Mutating a minibinder against mouse glutathione-specific gamma-glutamylcyclotransferase 1

The surface this binder covers lies toward the C-terminal end of mouse glutathione-specific gamma-glutamylcyclotransferase 1, where helices carrying leucines and charged side chains meet a proline-rich stretch. The binder has 63 residues and lays its first helix across this patch.

Target sequence: MKQESASQSTPPPSLSPAPSSAQPSWGDGDPQALWIFGYGSLVWKPDFAYSDSRVGFVRGYSRRFWQGDTFHRGSDKMPGRVVTLLEDREGCTWGVAYQVRGEQVNEALKYLNVREAVLGGYDTKEVTFYPQDTPDQPLTALAYVATPQNPGYLGPAPEEVIATQILACRGFSGHNLEYLLRLADFMQLCGPQAQDEHLEAIVDAVGTLLPCSYLPEQPLALT

Starting binder: MSDEDRRELFELYGYLLELKGRKIRRSLSEGDRAEFAREFFAFTSNPRASFYRRNDPAVRARQ

Folding the sequences together gives this model.
Amino acid sequence: MKQESASQSTPPPSLSPAPSSAQPSWGDGDPQALWIFGYGSLVWKPDFAYSDSRVGFVRGYSRRFWQGDTFHRGSDKMPGRVVTLLEDREGCTWGVAYQVRGEQVNEALKYLNVREAVLGGYDTKEVTFYPQDTPDQPLTALAYVATPQNPGYLGPAPEEVIATQILACRGFSGHNLEYLLRLADFMQLCGPQAQDEHLEAIVDAVGTLLPCSYLPEQPLALT
Amino acid sequence: MSDEDRRELFELYGYLLELKGRKIRRSLSEGDRAEFAREFFAFTSNPRASFYRRNDPAVRARQ
């Protein structure tokens, strides 16, 4: 499907100089390998070839639906809500690390850096990733994180407000609700230790709002 | 809202219900899970509940 954590999938009209790609310490001892950490749409739709994937988590970050999207999951008038990471000393964010090797490295970085160059306001972060099955063997991975300087940053809001925004928005990749539910689906796969209170509060709010506000008014039996 | 938009929201509501049902099943004992599965299957076999058949894990596994 589409990757929406950074709102890309279309070629930019023109490219500014590409960000540098010097990450020699990230390939588990293979100088031609790189790990990339996905925590939004990449968890179900990586749009690049990879040679391995691991479910697990990073420490020191919390996932928040504080980034806006005016293409994949919303529009200019109605920005959708997608995720970014915030530094949080006590935070823990579950996702997928993808290993790219050899020629895959340039393909993946080109894809991700095109998104960053078009949108602006993304930092690349080196994160320590702990695989679920071998948390005593952490990996260094690259993450793309939207900052408050990103033009699409919407910032904090109550989860009920975020849920209302999600229910009202759709874009090129489909309804913003699909994005939310695909991510929630992934989190169930991770198990109870991966509980994300922010995400669950939004899903709960959607579950309350959707049947009453956005579906047919005749509730003879749920159909 | 267009008919296509309404259809999409109905399908996503079904997806939401599937996720909630899965979470409930995982919190139950083995006997309680068997009881939940029987009740869910009976519900989805009701003619008025045909919409939810596509979200039954057994039905989706065949797709």

All structures and effects on binding here are computed predictions, not laboratory measurements. Each round mutates the working design, meaning the best so far. Residues belong to the binder unless marked as the target's.

1. F10, in helix 1, rests against target L215, while F51, in helix 3, has no steady partner on the target. Does the F10S, F51Q variant gain or lose affinity? Result: It gains predicted affinity and becomes the working design. The binder shifts, S10 only grazes target Y214, Q51 stays free, and Y13 leaves target P211. A smaller residue at position 10 may let the helix settle differently, but neither mutation can be credited alone.

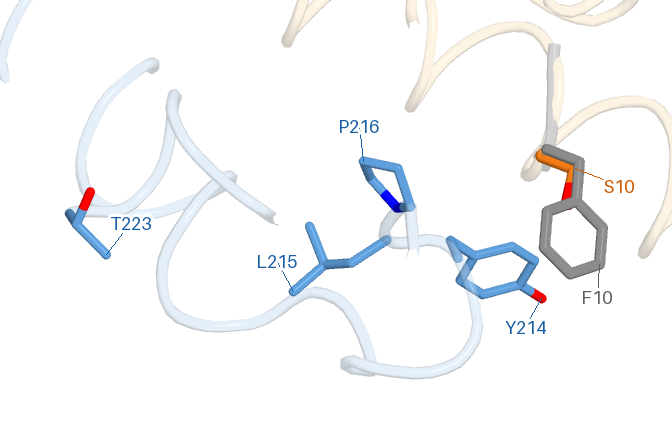
F10S beside target Y214, L215 and P216, with the old side chain gray, the new one orange and target residues blue. Throughout, dashed lines are the polar contacts of just the one model drawn; only those that persist from model to model count as bonds in the text.

2. L9, in helix 1, lies against target H175 and Y214; R54, in helix 3, makes no lasting contact. Suppose we introduce L9M and R54E. What happens to binding? Result: The model predicts little change, so the working design stands. M9 keeps both partners, as one flexible hydrophobic residue replacing another might. New polar contacts, including a salt bridge from K20 to target D204, bring no net gain.

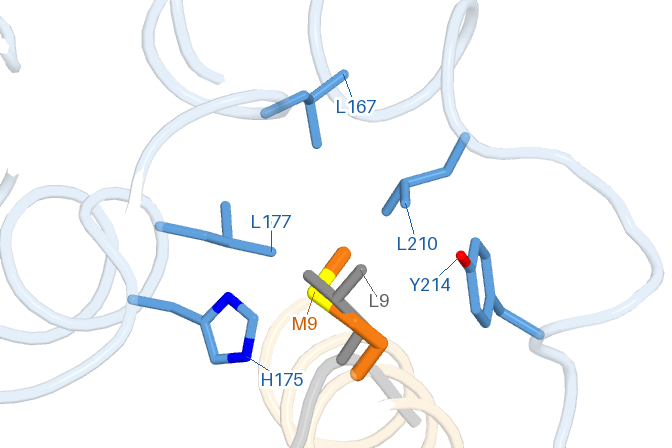
L9M among target H175, L177, L210 and Y214.

3. R25 sits in helix 1 without a steady hold on the target. After R25Y, how well does the binder bind? Result: Better than before, by prediction, and Y25 is carried forward. The tyrosine makes no stable contact either, but the binder moves, bringing Y52 against target E178 and A61 against target S53. The effect is presumably indirect, since the residue's own contacts do not explain it.

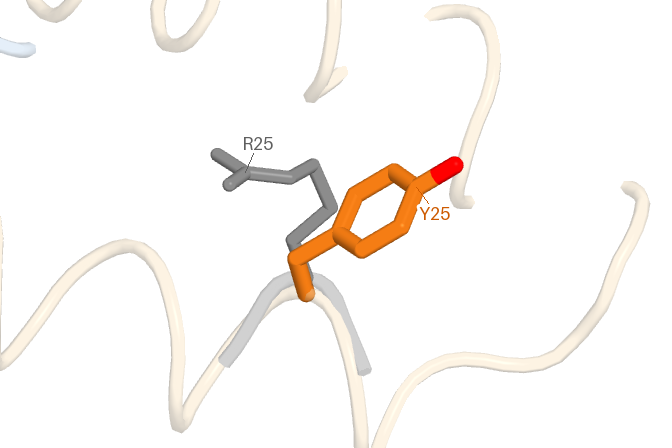
R25Y, with no target residue near enough to draw.

4. S10 now hydrogen-bonds to the backbone of target Y214. R62, in helix 4, touches target V55 and bonds to the backbone of target L189. True or false: the S10Y, R62I variant binds about as well as the working design? Result: True, as modelled, and neither mutation is kept. Y10 reaches target L215, L220 and T223, while I62 loses the arginine's contacts. Added packing may offset the lost hydrogen bonds.

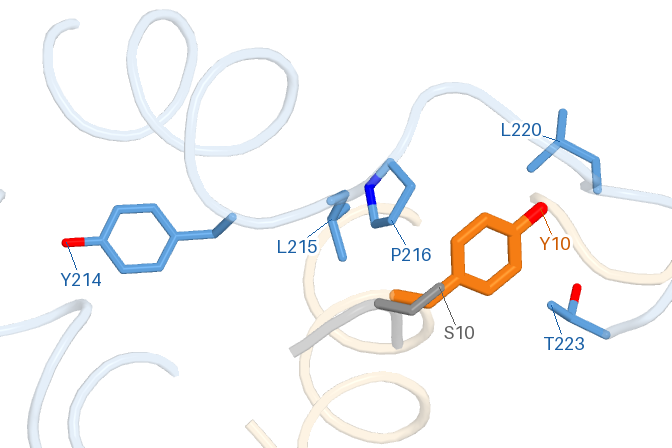
S10Y near target Y214, L215, L220 and T223.

5. Now take S10F, removing the hydroxyl from the serine bonded to target Y214, with G14I, enlarging a helix 1 glycine that brushes target P216. How would you summarise the consequence? Result: Predicted binding is essentially unaltered, and the working design stays. F10 leans on target Y214 and bonds to it through its own backbone, which may substitute for the serine's bond. I14 finds no regular partner.

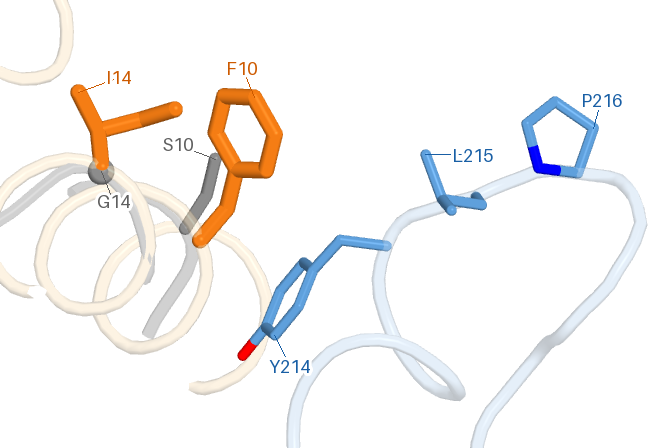
S10F and G14I alongside target Y214, L215 and P216.

6. Y13, in helix 1, nestles against target L210, Y214 and L215; A58, in helix 4, touches target F186. Do Y13F and A58L together raise or lower affinity? Result: Neither; computed affinity is about the same, and both are set aside. F13 meets target L210 and P211, and L58 disengages. The tyrosine hydroxyl appears dispensable on this largely nonpolar patch.

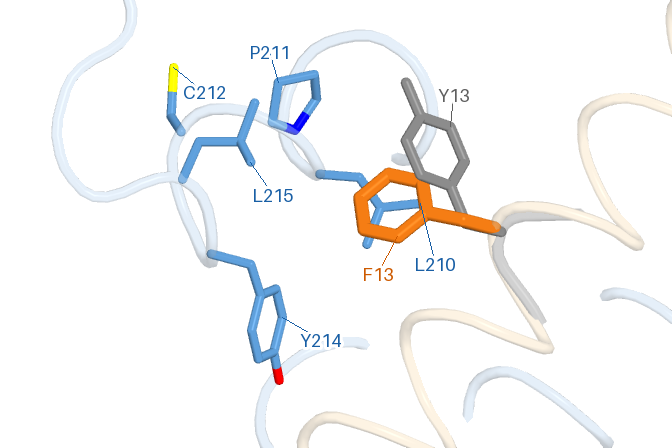
Y13F with target L210, P211, Y214 and L215.

7. Suppose L9M, at the leucine touching target H175 and Y214, is paired with A61R, at a helix 4 alanine touching target S53 and R54. What happens? Result: Little change in binding is expected, so the pair is dropped. M9 holds the same partners, R61 has no stable ones, and R6 picks up target S213. The helix 4 contacts seem to matter little.

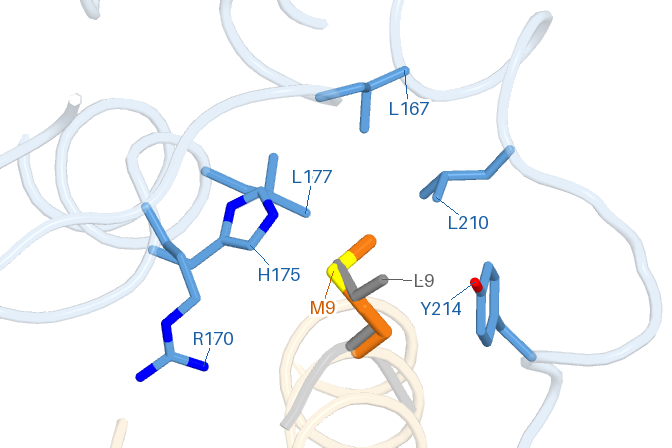
L9M near target R170, H175 and Y214.

8. L9 still touches target H175 and Y214, and Q51 just skims target R182. After L9M and Q51F, which restores the original phenylalanine, how well does the binder bind? Result: Slightly better in the prediction, making this the working design. M9 keeps the leucine's partners and F51 has no lasting contact. As the binder shifts, R22 hydrogen-bonds to target Q188 and P47 meets target P216, while Y52 and A61 let go. These changes do not single out either mutation.

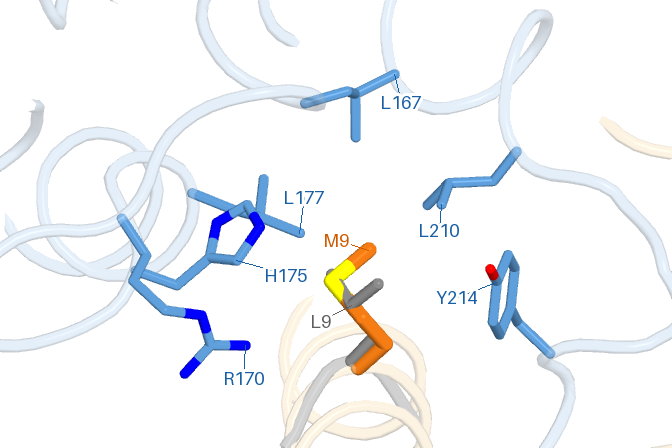
L9M surrounded by target L167, H175, L177 and Y214.

9. R26, in helix 1, makes only glancing contact with target Q188. The claim is that R26A leaves binding about equal. True or false? Result: True, the model says, and R26 stays. A26 has no steady contact and R22 loses its bond to target Q188, though contacts appear elsewhere, such as F41 with target L222. This arginine probably contributes little.

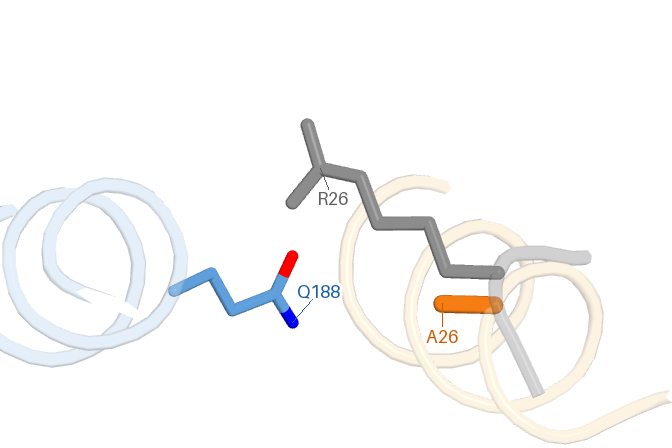
R26A next to target Q188.

10. Consider S10F with R54E, changing the serine bonded to target Y214 and an arginine with no regular partner. What is the consequence, in brief? Result: Reduced predicted binding, so the working design holds. F10 lies against target Y214 without a hydrogen bond; M1 and R6 lose that tyrosine, and Y13 loses target L215. The ring may displace its neighbours here, but aromatics were tolerated in rounds 4 and 5, so any penalty seems to depend on the surrounding sequence.

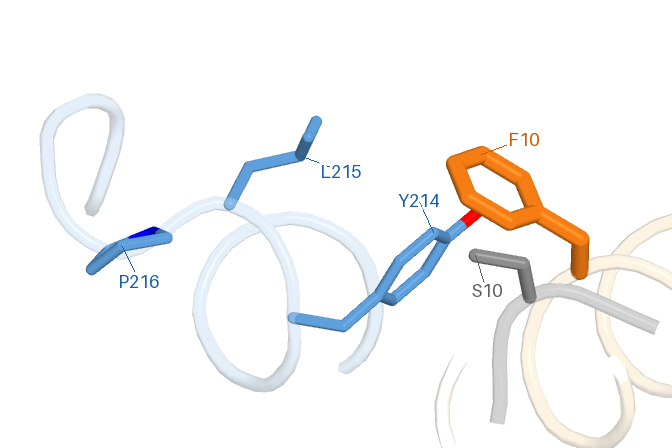
S10F beside target Y214, L215 and P216.

11. G14 scarcely reaches target P216, and R54 remains unengaged. Does the G14L, R54E variant gain or lose affinity? Result: Neither, by prediction, and it is not adopted. L14 meets target P216 and L220, but P47 gives up target P216, perhaps an even trade. With R54E again in a neutral pair, it is unlikely to explain round 10 alone.

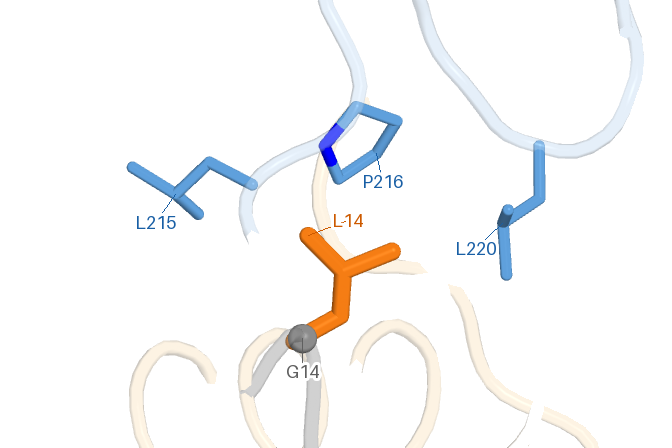
G14L with target L215, P216 and L220.

12. D5, in helix 1, forms a salt bridge with target R170, and M9 rests on target H175 and Y214. What would D5Q with M9L do? Result: Modelled binding hardly changes, and neither is kept. Q5 still touches target R170, and L9 retains both partners. The charge may be expendable because E8 also pairs with that arginine.

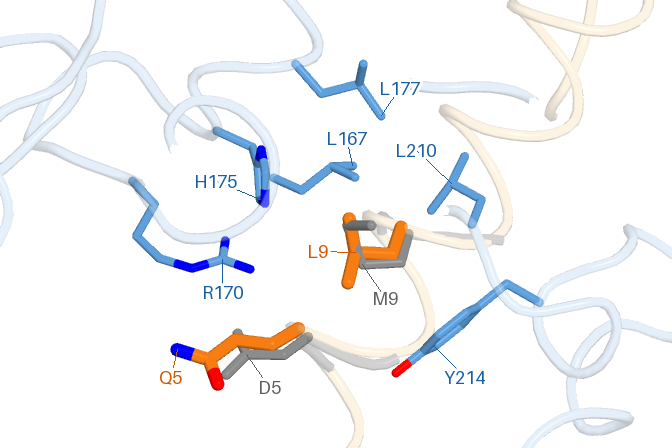
D5Q and M9L near target R170, H175 and Y214.

13. R6, in helix 1, lies against target Y214, while A61 now lacks a partner. After R6V and A61R, how good is binding? Result: It is expected to be about as before, so the working design remains. V6 still meets target Y214 and R61 stays free. The contact at position 6 apparently needs no positive charge.

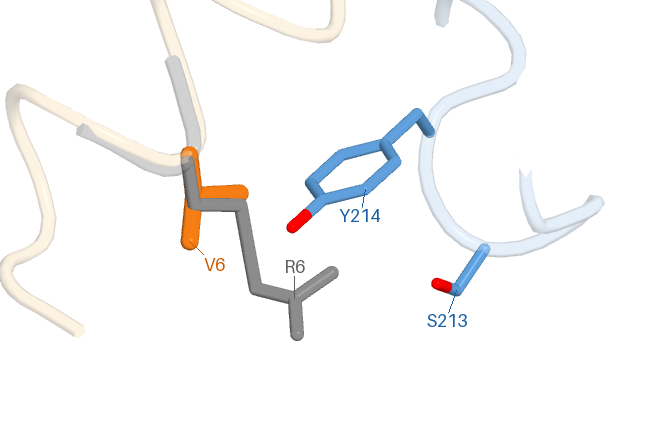
R6V beside target S213 and Y214.

14. M9 touches target H175 and Y214; E18, in helix 1, has no steady contact. True or false: the M9L, E18R variant matches the working design? Result: True, predicted binding is about equal, and nothing is carried forward. L9 keeps both contacts, and R18 merely brushes target L220, A221 and L222, which offer no acidic side chain. Leucine and methionine again look nearly interchangeable.

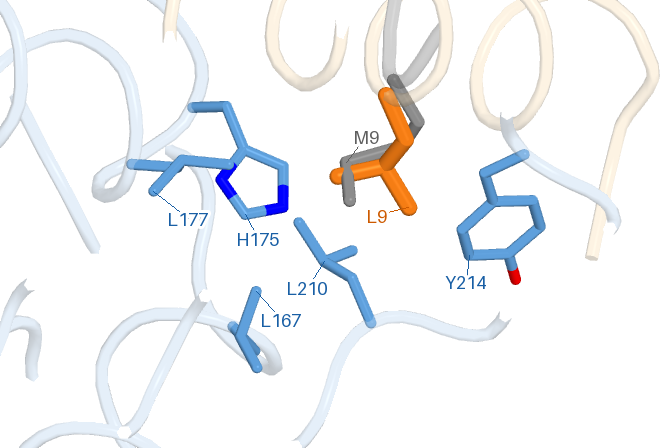
M9L among target H175, L177, L210 and Y214.

15. Y13 covers target L210, Y214 and L215. L19, further along helix 1, touches target L181 and D185, and its backbone bonds to target Q188. How would you sum up Y13T with L19S? Result: Greatly reduced predicted binding, and the variant is discarded. The binder cannot be placed reliably, so new contacts cannot be read. Small polar side chains probably remove needed hydrophobic packing, though each mutation's share is unknown.

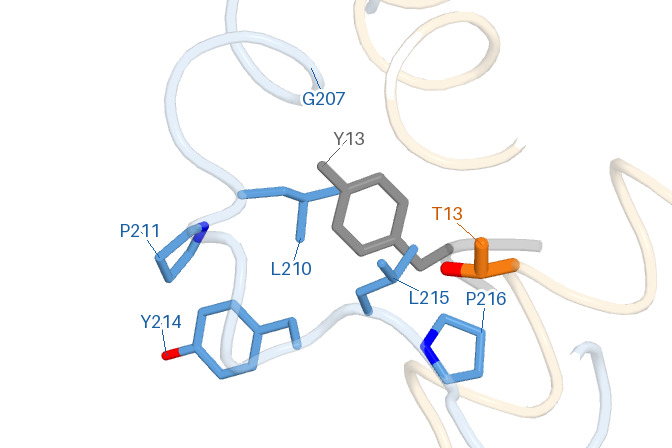
Y13T with target L210, P211, Y214 and L215.

16. S10 bonds to the backbone of target Y214, and P47, in a loop, rests on target P216. Does S10F with P47L gain or lose affinity? Result: It loses a great deal of computed affinity and is rejected. No trustworthy arrangement of the complex emerges. Disturbing both holds on this stretch of the target may be too much, but P47L is never tested alone.

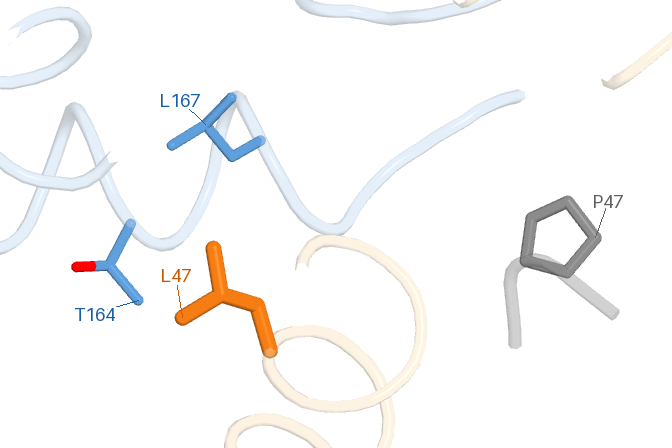
P47L near target T164 and L167, with the old binder superimposed on the new pose.

17. L12, in helix 1, sits among target H175, L177, E178 and L181. Suppose we introduce L12K. What happens to binding? Result: It is predicted to weaken sharply, so L12 stays. The model finds no dependable placement for the binder. Burying a charge against the target's leucines is the likely cost, even with target E178 nearby.

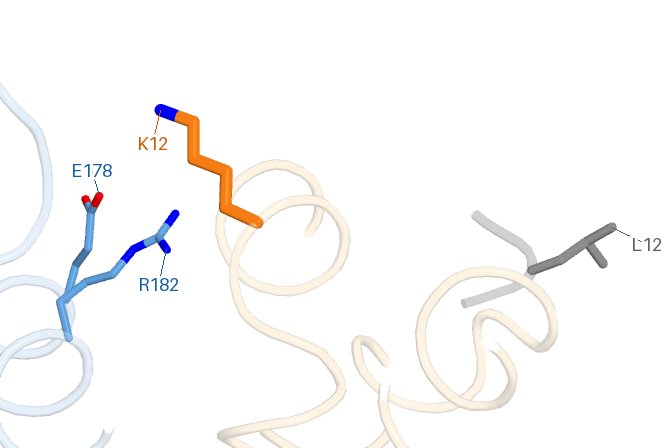
L12K near target E178 and R182, with the old binder superimposed on the new pose.

The best design overall comes from round 8 and carries L9M, F10S and R25Y, with F51 restored. It is predicted to bind far better than the start, although its modelled interface is only moderately confident.

Final binder: MSDEDRREMSELYGYLLELKGRKIYRSLSEGDRAEFAREFFAFTSNPRASFYRRNDPAVRARQ

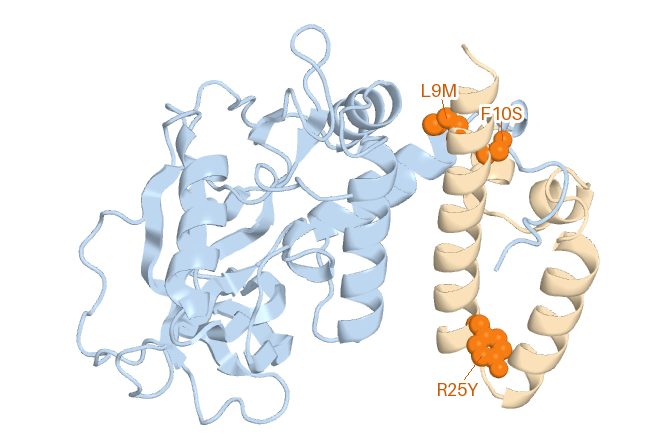
The final complex, with the target pale blue, the binder pale orange and side chains that differ from the start as orange spheres.

So what does this target want? The predictions favor a helix with a hydrophobic face: L12, Y15, L16 and L19 around target L181, an aromatic residue at position 13 against target L210, and leucine or methionine at position 9 against target H175 and Y214. The evidence is cleanest for L12.

Around that face, the modelled interface pairs D5 and E8 with target R170, K20 with target D204, R22 with target D185, and K23 with target E200. Of these charges only that of D5 is tested, and it appears dispensable. The predictions also favor tyrosine at position 25, for unclear reasons, and serine at position 10, where aromatics are tolerated only in some combinations.

They argue against lysine at position 12, against making positions 13 and 19 small and polar together, and against combining S10F with R54E or P47L.